The starting design is a small two-helix protein of 64 residues, with a long, greasy loop ahead of its first helix. Its target is a TetR/AcrR family transcriptional regulator from an unclassified Bartonella, and the family is best known for repressors that let go of DNA when a small molecule binds. Everything below about structure and binding is computed; nothing has been measured in a laboratory.

Target sequence: MRVKNGDQHKQAIIAAATHLFSGRSVKDVSIDDIVKTAGIAKGTFYLYFTSKKALLSHLAEDWVGKMVSKVNEIAARTDMSAFQLFIVAFFSLKEIENDQPYLHAALDTANNIDLHEQINIAWVKQIGVALAPLIERGCCEGDFDVEDALSTIQFILAGQAYLLGNKQFSWSEAECQAHFIAVLKLAERALGVKQGRLLEAFLGNDLYQKKD

Starting binder sequence: MFFSFFDAMSKKQLKNFFLYILRILSEHIDNPSSRELLDEIADFMYKYFKDDDFDEDEIEEFIR

Here is the predicted structure of the unmutated complex.
Amino acid sequence: MRVKNGDQHKQAIIAAATHLFSGRSVKDVSIDDIVKTAGIAKGTFYLYFTSKKALLSHLAEDWVGKMVSKVNEIAARTDMSAFQLFIVAFFSLKEIENDQPYLHAALDTANNIDLHEQINIAWVKQIGVALAPLIERGCCEGDFDVEDALSTIQFILAGQAYLLGNKQFSWSEAECQAHFIAVLKLAERALGVKQGRLLEAFLGNDLYQKKD
Amino acid sequence: MFFSFFDAMSKKQLKNFFLYILRILSEHIDNPSSRELLDEIADFMYKYFKDDDFDEDEIEEFIR
């Protein structure tokens, strides 16, 4: 019944920004471009967002929310094992991450280091909460064996995000690959997954071969 | 970014990961929601890999 004018203007700003950012670099899109596309006055923009950075923060948090919602949808399924759904959840996360590549680029700039960290923290916390019930179900089904699913998955998510996602480490391509394999092996042990199952799912047969 | 290990994966490894998911879903093809998810993944793979070493016959095997 009731629709606030504020919600309509805020949604118009978000829609305009999403459209413009999808077509060109975030740093090349001004607040003036956004308000012109949204059909509002510049002063009206500042009622909802204090800056372009604040708008980016909102878009990034909405992005995390879509990921959480998708994992919850996957986790609610009963047609597959919890282990299978755990693997499918990572595809869905990659798909959504790939949906808005402009946010990736914007968050990686030096001016947005604090925003990047804020969003990573929110992501680790919220995705961990979404995955934990699925891991707990997997313990009941016998594919996982872990006492504290939430803390364990959040530790793994945080560790891989920092180790592999922090460009200040300056890993070579070979070092990144080695760490990726190590993260998967660590995850198998920490979550009580049979040795090789996560490696097979993410890497296939190329990295370990049966000896004859 | 969030799952930075995807950035560490080679293109071949990433393709194999998606094919692994398709194989899982193909085992549940009689379930409509599994079919819908399989189609979603196939569509994503077509867009993501384009002109690379991408064998469309591999995907079509799971769709049929």

The binder's opening loop is rich in phenylalanine. Phe2 and Phe3 meet the target's Trp63, Trp123 and Gln160, while Phe5 reaches Phe180 and Phe202. Helix 1 follows, with Phe17, Tyr20 and Ile21 on the target's Ile87, Phe90 and neighbours. Helix 2 adds Phe44 and Tyr48 near Phe91, Lys94 and Asn98, and polar residues near Arg77 and Asp79 help hold the turn between the helices. Each mutant below changes three residues of the current lead, and replaces it only if its predicted binding is better.

What happens if the loop and helix 1 are reshaped with Phe2→Tyr, Phe6→Leu and Leu25→Phe? In the starting design, Phe2 sits among the target's Trp63, Val64, Met67 and Trp123, Phe6 touches Phe90 and Lys94, and Leu25 rests on Met80. The result is a predicted loss, so the lead stays. Tyr2 gives up Val64, Met67 and Trp123 for Leu107 and His116, and Leu6 drops Phe90. A likely reason is that tyrosine's hydroxyl suits this greasy spot less well than plain phenylalanine, though the three mutations can't be separated.

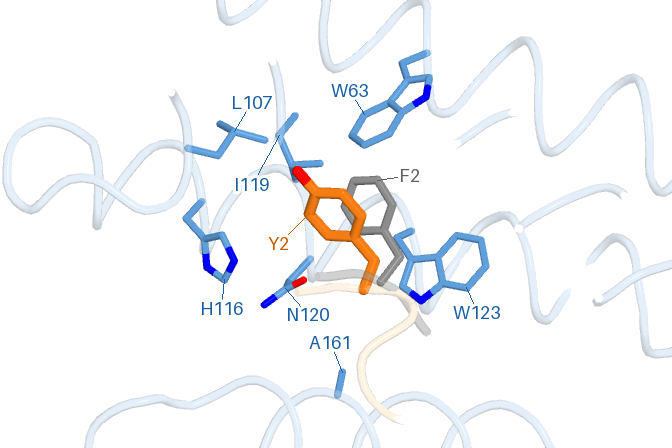
Phe2→Tyr near the target's Trp63, Leu107, His116 and Trp123, with the old side chain gray, the new one orange and the target's residues blue. In every panel, a dashed line is a polar contact in that particular model; the text counts only contacts that most of the models share.

Can the loop take more bulk at one point and less at another, with Ser4→Ile, Met9→Val and Lys12→Tyr? Ser4 lies against the target's Leu164, Met9 against Phe180, and Lys12 forms a salt bridge with Asp206. Predicted binding falls, and the lead is unchanged. Ile4 does gain Gln160 and Gly165, and Val9 keeps Phe180, but Tyr12 has no lasting partner on the target. The lost charge pairing with Asp206 may be part of the cost.

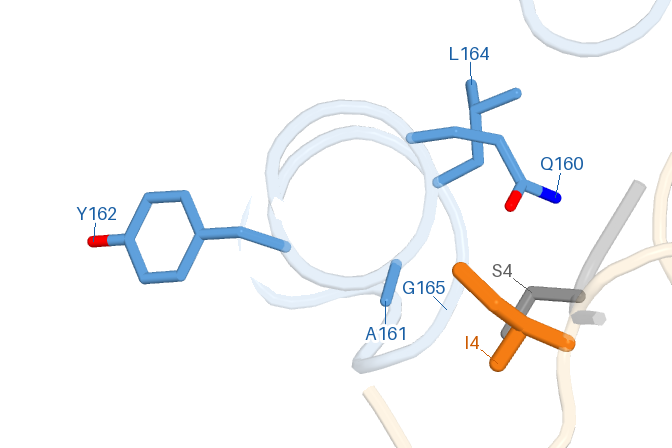
Ser4→Ile beside the target's Gln160, Leu164 and Gly165.

How much do aromatic rings matter here? One mutant removes three, through Phe2→Ile, Phe5→Ser and Tyr20→Lys. Phe2 has the contacts described above, Phe5 touches Phe180 and Phe202, and Tyr20 covers the target's Ile87, Glu200 and Ala201. This is another predicted loss. Ile2 keeps only Trp123, Ser5 makes just faint contact with Gln160 and Phe180, and Lys20 pairs with Glu200 but leaves Ile87. The new salt bridge probably doesn't repay the greasy contact lost across the three sites.

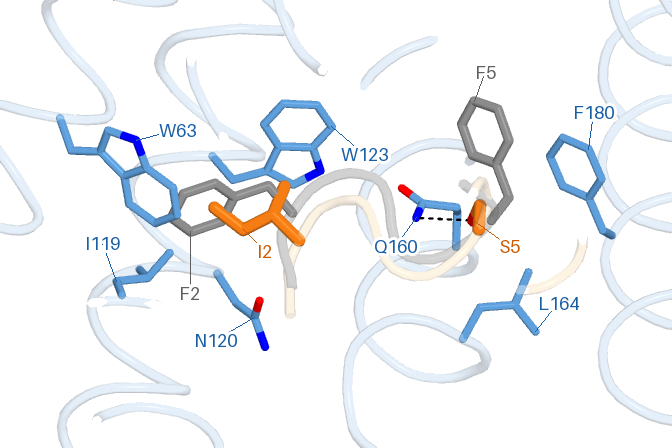
Phe2→Ile and Phe5→Ser, with the target's Trp63, Trp123, Gln160, Leu164 and Phe180.

Does helix 1 tolerate smaller or more polar side chains, as in Phe6→Leu, Tyr20→Ile and Ile21→Ser? In the lead, Phe6 meets Phe90 and Lys94, Tyr20 meets Ile87, Glu200 and Ala201, and Ile21 meets Ile87 and Val88. The predicted loss is large. The model no longer settles on a dependable arrangement, so there are no new contacts to interpret. Placing polar serine where isoleucine met two greasy target residues is a plausible contributor, but not a proven one.

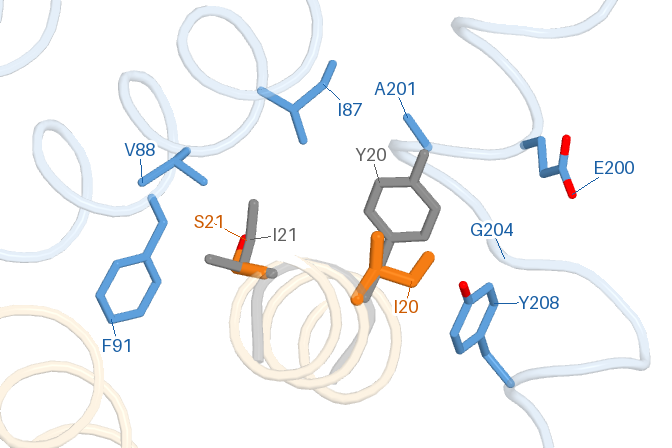
Tyr20→Ile and Ile21→Ser, with the target's Ile87, Val88, Phe91, Glu200 and Ala201.

Could a lysine on helix 2 make use of the target's Glu95? This mutant combines Phe44→Lys with Phe6→Val and Ala8→Leu. Phe44 touches Phe91, Glu95 and Asn98, Phe6 touches Phe90 and Lys94, and Ala8 touches Cys176 and Phe180. Binding is again predicted to weaken. Lys44 stays by Glu95 but leaves Phe91 and Asn98, Val6 keeps only Lys94, and Leu8 trades Cys176 for Leu164. Lysine offers charge but no aromatic face, which may matter beside Phe91.

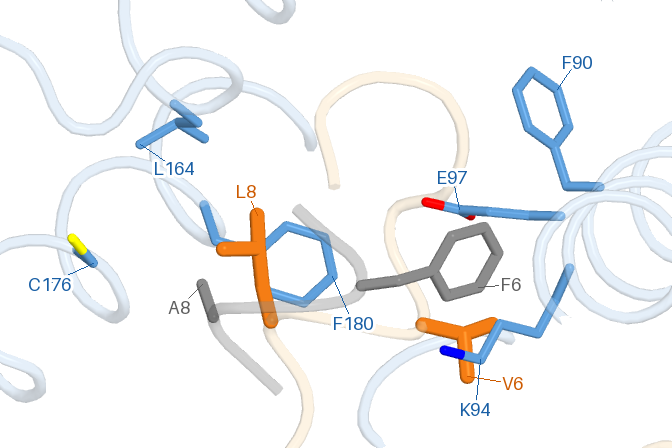
Ala8→Leu and Phe6→Val, near the target's Phe90, Lys94, Leu164, Cys176 and Phe180.

What if one aromatic is removed and another added, with Phe3→Met, Ile24→Ala and Leu37→Phe? Phe3 lies on the target's Phe90, Trp123, Leu157 and Gln160, Ile24 on Gln84, and Leu37 only grazes Ile74, Arg77 and Val88. The mutant shows a predicted loss. Met3 moves to Met67, Leu93 and Glu97 while keeping Trp123, Ala24 still reaches Gln84, and Phe37 gains Val88 and Phe91. Elsewhere, Asn31 loses its hydrogen bond to Asp79, a possible sign that the turn has shifted.

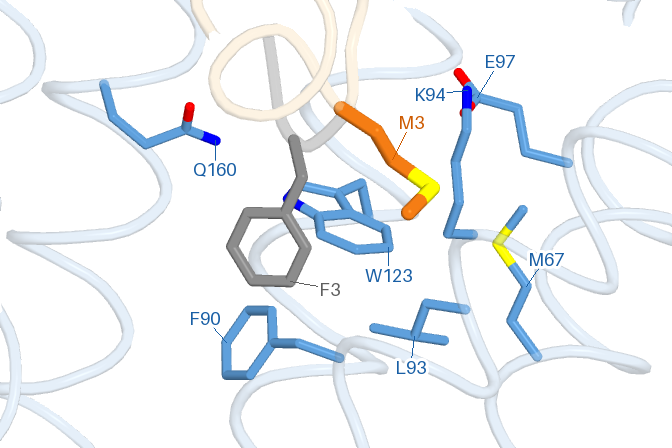
Phe3→Met, with the target's Met67, Leu93, Glu97 and Trp123.

Can helix 2 accept a proline? Here Glu40→Pro comes with Phe6→Met and Leu37→Phe. Glu40 forms a salt bridge with the target's Lys70 while sitting close to the like-charged Glu95, and the other two residues have the contacts already given. The mutant suffers a large predicted loss. Pro40 is left with a faint touch on Glu95, Met6 keeps Lys94 but not Phe90, and Phe37 gains firmer contact with Ile74, Arg77, Met80 and Val88. Proline tends to disrupt helices, a likely reason here, and the pairing with Lys70 goes too.

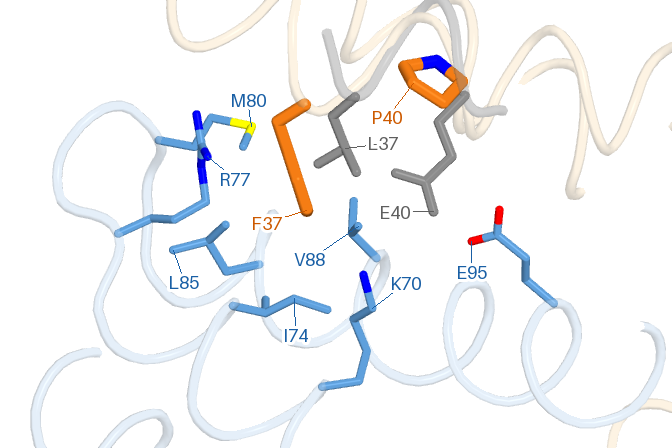
Leu37→Phe and Glu40→Pro, near the target's Lys70, Arg77, Val88 and Glu95.

Is the target's Lys94 an invitation to add a negative charge? Phe6→Asp tests this alongside Phe5→Met and Gln13→Leu. Phe5 touches Phe180 and Phe202, its backbone hydrogen-bonds to Gln160, and Gln13 hydrogen-bonds to Gln177 and lies on Leu203. The answer is a predicted loss. Asp6 does form a salt bridge with Lys94, but Met5 abandons its former partners for that same lysine, and Leu13 swaps the hydrogen bond for contact with Gln177 and Leu207. One new ion pair seems not to make up for those changes.

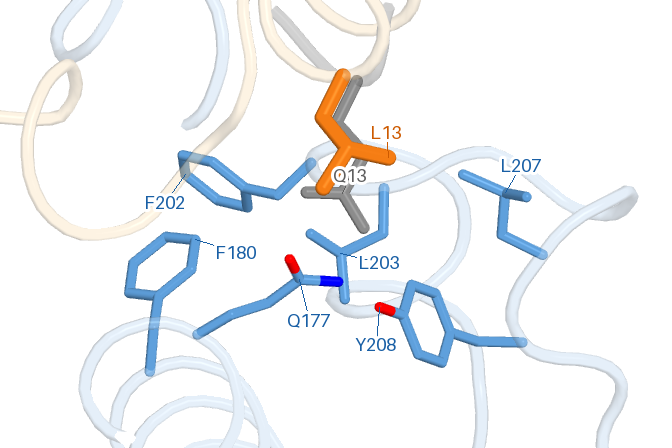
Gln13→Leu, with the target's Gln177, Leu203 and Leu207.

Do Phe5→Ile, Gln13→Tyr and Phe18→Leu fare any differently? Phe5 and Gln13 are in the same settings as before, and Phe18 touches the target's Phe91 and Lys94. Predicted binding is essentially level, and the lead is kept. Ile5 holds Gln160 and Phe180 and adds Leu164, Val183 and Leu184, Tyr13 touches Phe180 and Leu203, and Leu18 keeps Phe91 alone. Greasy contact is largely exchanged rather than lost, which fits the flat outcome.

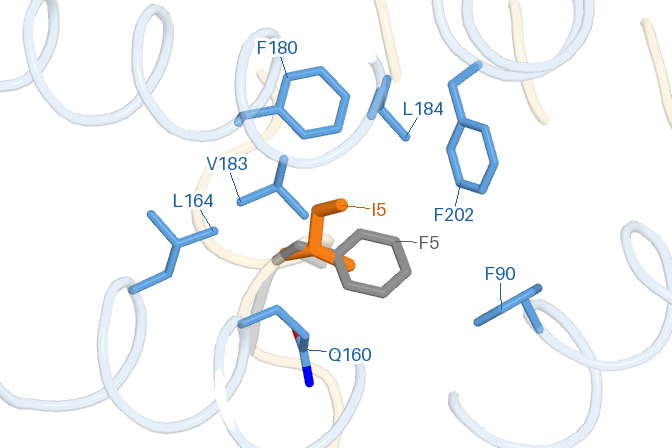
Phe5→Ile among the target's Gln160, Leu164, Phe180, Val183 and Leu184.

What follows from trimming the chain's start and making the turn greasier, with Met1→Gly, His28→Tyr and Ser34→Ile? Met1 touches the target's His104 and His116, His28 lies on Met80 and hydrogen-bonds to the backbone of Asp79, and Ser34 hydrogen-bonds to Arg77 and Asp79. This mutant brings a predicted gain and becomes the current lead. Tyr28 keeps Met80 and adds a hydrogen bond to Gln84, Ile34 rests on Asp79 and Met80, and Gly1 makes only slight contact. Added greasy surface around Met80 may help, though the share of each mutation is unknown.

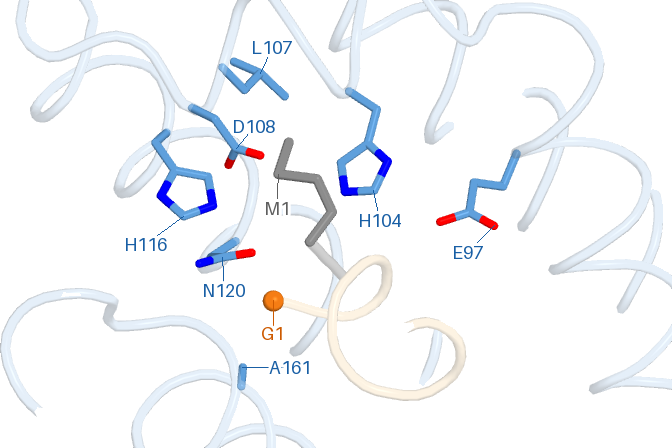
Met1→Gly, near the target's Glu97, His104, His116 and Asn120.

Can the new lead lose still more side chain, with Phe3→Leu, Ser4→Gly and Ile41→Gly? Phe3 now touches the target's Trp63, Glu97 and His104, Ser4 touches Leu164, and Ile41 touches Phe91. The outcome is a further predicted gain, and this mutant takes over as the current lead. Leu3 sits on Trp123, with a backbone hydrogen bond to Gln160, while Gly4 and Gly41 make only slight contact. Glu40 also loses its salt bridge with Lys70. The contacts don't really explain the improvement.

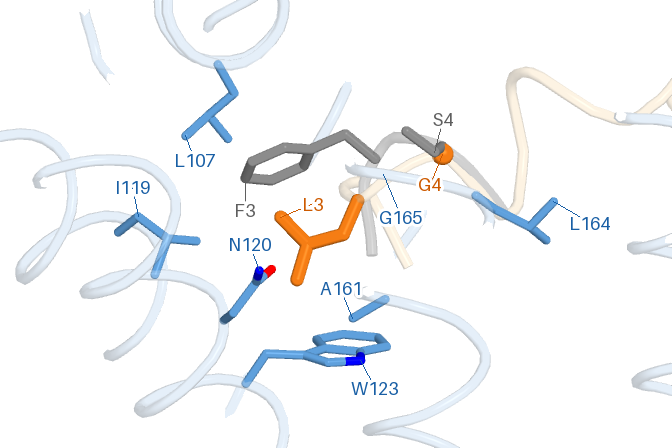
Phe3→Leu and Ser4→Gly, near the target's Trp123, Leu164 and Gly165.

Would a hydroxyl, a charge and a longer side chain fit this lead, as Phe6→Tyr, Met9→Glu and Ile24→Met? Phe6 touches Phe90 and Lys94, Met9 touches Phe180 and Phe202, and Ile24 touches Gln84. The model gives a predicted loss. Tyr6 keeps its partners and adds Phe202, and Met24 stays on Gln84, but Glu9 holds on to nothing. A charged side chain is a poor match for two phenylalanines, which makes Met9→Glu a reasonable suspect.

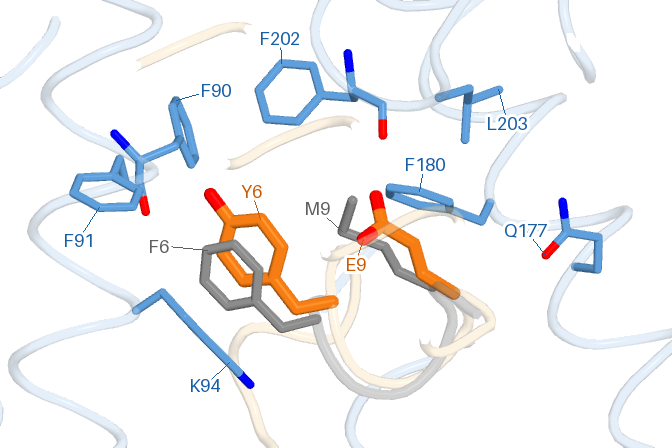
Phe6→Tyr and Met9→Glu, with the target's Phe90, Lys94, Phe180 and Phe202.

How does the interface respond to charge in the middle of helix 1? Phe17→Lys and Tyr28→Glu are joined by Ala8→Gly. Phe17 lies among the target's Phe90, Phe91 and Phe202, Tyr28 on Met80 and Gln84, and Ala8 on Leu164 and Phe180. A large predicted loss follows, with no reliable placement of the binder left to examine. Lysine among three phenylalanines would leave its charge poorly matched, a likely part of the problem.

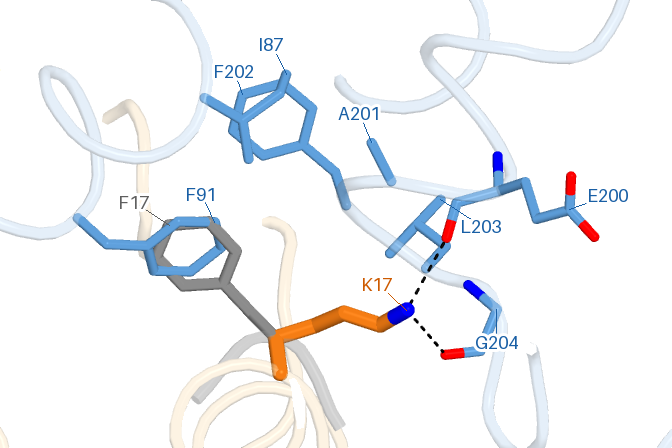
Phe17→Lys, near the target's Ile87, Phe91, Ala201 and Phe202.

Are the greasy residues of helix 2 dispensable? This mutant has Ile34→Gly and Phe44→Asn, plus Glu27→Asp. Ile34 covers Asp79 and Met80, Phe44 covers the target's Phe91, Lys94, Glu95 and Asn98, and Glu27 only brushes Gln84. Predicted binding drops sharply, another large loss. Asn44 is left with Glu95, Gly34 with slight contact, and Asp27 with none, even though Glu40 regains its salt bridge with Lys70. The lost greasy surface is the likeliest reason.

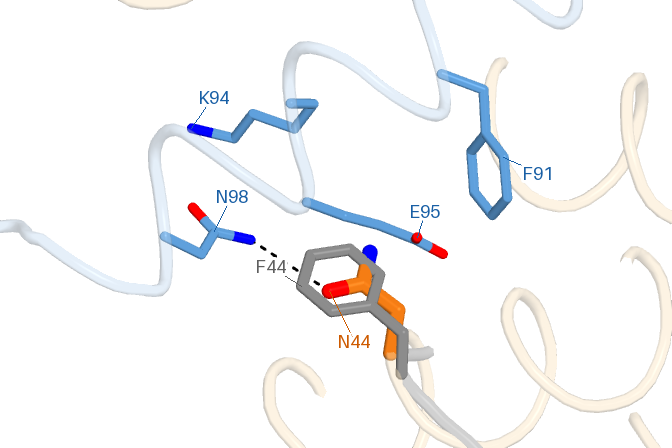
Phe44→Asn, with the target's Phe91, Lys94, Glu95 and Asn98.

If aromatics and greasy residues suit this surface, are bigger ones better? Phe17→Trp, Ile21→Leu and Leu37→Trp put that to the test. Phe17 is in its phenylalanine cluster, Ile21 touches Ile87, Val88 and Phe91, and Leu37 touches Arg77. Even so, the verdict is a predicted loss. Trp17 adds Lys94, Leu21 keeps all its partners, and Trp37 adds Ile74, Leu85 and Val88. Meanwhile Phe18 loses Lys94, Tyr28 loses Gln84 and Ile34 loses Asp79, so the extra bulk may be displacing its neighbours.

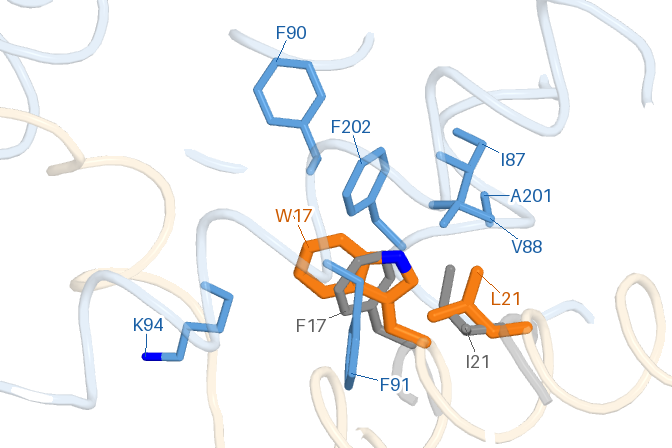
Phe17→Trp and Ile21→Leu, with the target's Ile87, Val88, Phe90, Phe91 and Phe202.

Should the bare first residue be filled in again? Gly1→Ile is tried with Phe6→Tyr and Phe17→Met. Gly1 only skims the target's Glu97, while Phe6 and Phe17 keep their usual partners. The change brings a large predicted loss. Ile1 gains Trp63, His104, Leu107 and His116, and Tyr6 hydrogen-bonds to the backbone of Phe90, yet Met17 retains only Phe202. Losing an aromatic ring beside Phe90 and Phe91 may outweigh those gains.

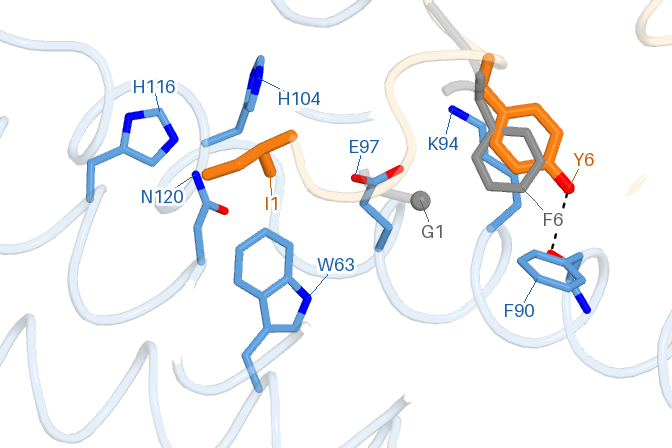
Gly1→Ile and Phe6→Tyr, with the old binder laid onto the new pose, near the target's Trp63, Phe90, Lys94 and His104.

Finally, can the lead carry more bulk in the loop and more positive charge around the turn, through Ala8→Leu, Glu27→His and Ser33→Lys? Ala8 touches Leu164 and Phe180, Glu27 brushes Gln84, and Ser33 hydrogen-bonds to the target's Arg77. The model returns a large predicted loss, and the lead stands. Leu8 adds Cys176, but His27 finds no partner and Lys33 loses the hydrogen bond. Lysine beside Arg77 sets like charges together, a likely penalty.

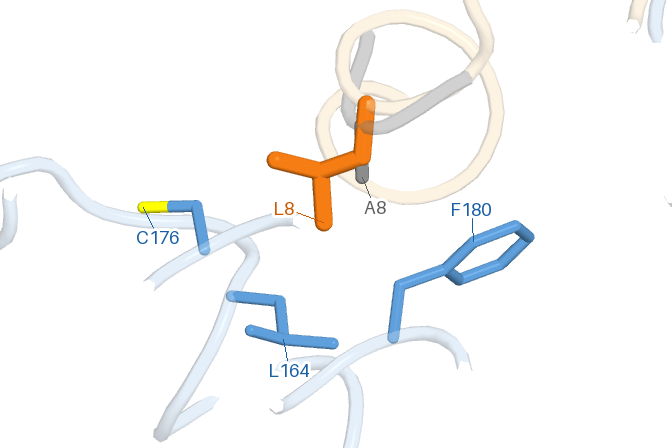
Ala8→Leu, with the target's Leu164, Cys176 and Phe180.

The overall best is therefore the lead carrying Met1→Gly, Phe3→Leu, Ser4→Gly, His28→Tyr, Ser34→Ile and Ile41→Gly, a large predicted gain over the starting design.

Final binder sequence: GFLGFFDAMSKKQLKNFFLYILRILSEYIDNPSIRELLDEGADFMYKYFKDDDFDEDEIEEFIR

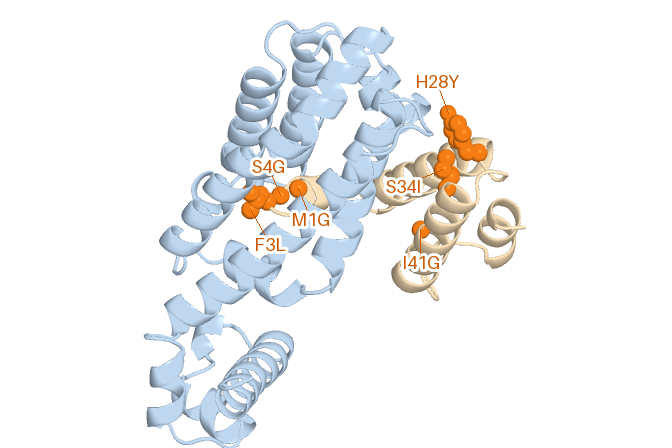
The whole final complex, with the target pale blue, the binder pale orange and the side chains that differ from the start shown as orange spheres.

What does this target want from a binder? The predictions favor a greasy, largely aromatic face. Phe2 serves the pocket of Trp63 and Trp123, Phe6 serves Phe90 and Lys94, Phe17 serves Phe90, Phe91 and Phe202, and Phe44 serves Phe91 and Asn98. Every replacement tried at these four positions comes with a predicted loss, though always in company with other mutations. Tyr20 and Ile21 show the same pattern beside Ile87. Position 5 is more forgiving: isoleucine appears in a mutant that holds level, while serine and methionine appear in weaker ones.

Size needs restraint. Ala8 fares poorly as either glycine or leucine, and larger aromatics at position 37 never accompany a gain. Glycine at positions 1, 4 and 41 and leucine at position 3 arrive with predicted gains, for reasons the contacts leave open. Near the turn, the favored set is Tyr28 by Met80 and Gln84, Ile34 by Asp79 and Met80, and small, polar Ser33 by Arg77.

The predictions advise against charge among the target's phenylalanines, proline in helix 2, and lysine next to Arg77. They also caution against counting on a new salt bridge, or simply more contact, to pay for a lost aromatic ring. Since the mutations were always tested in groups, these are leanings to test one at a time, not settled rules.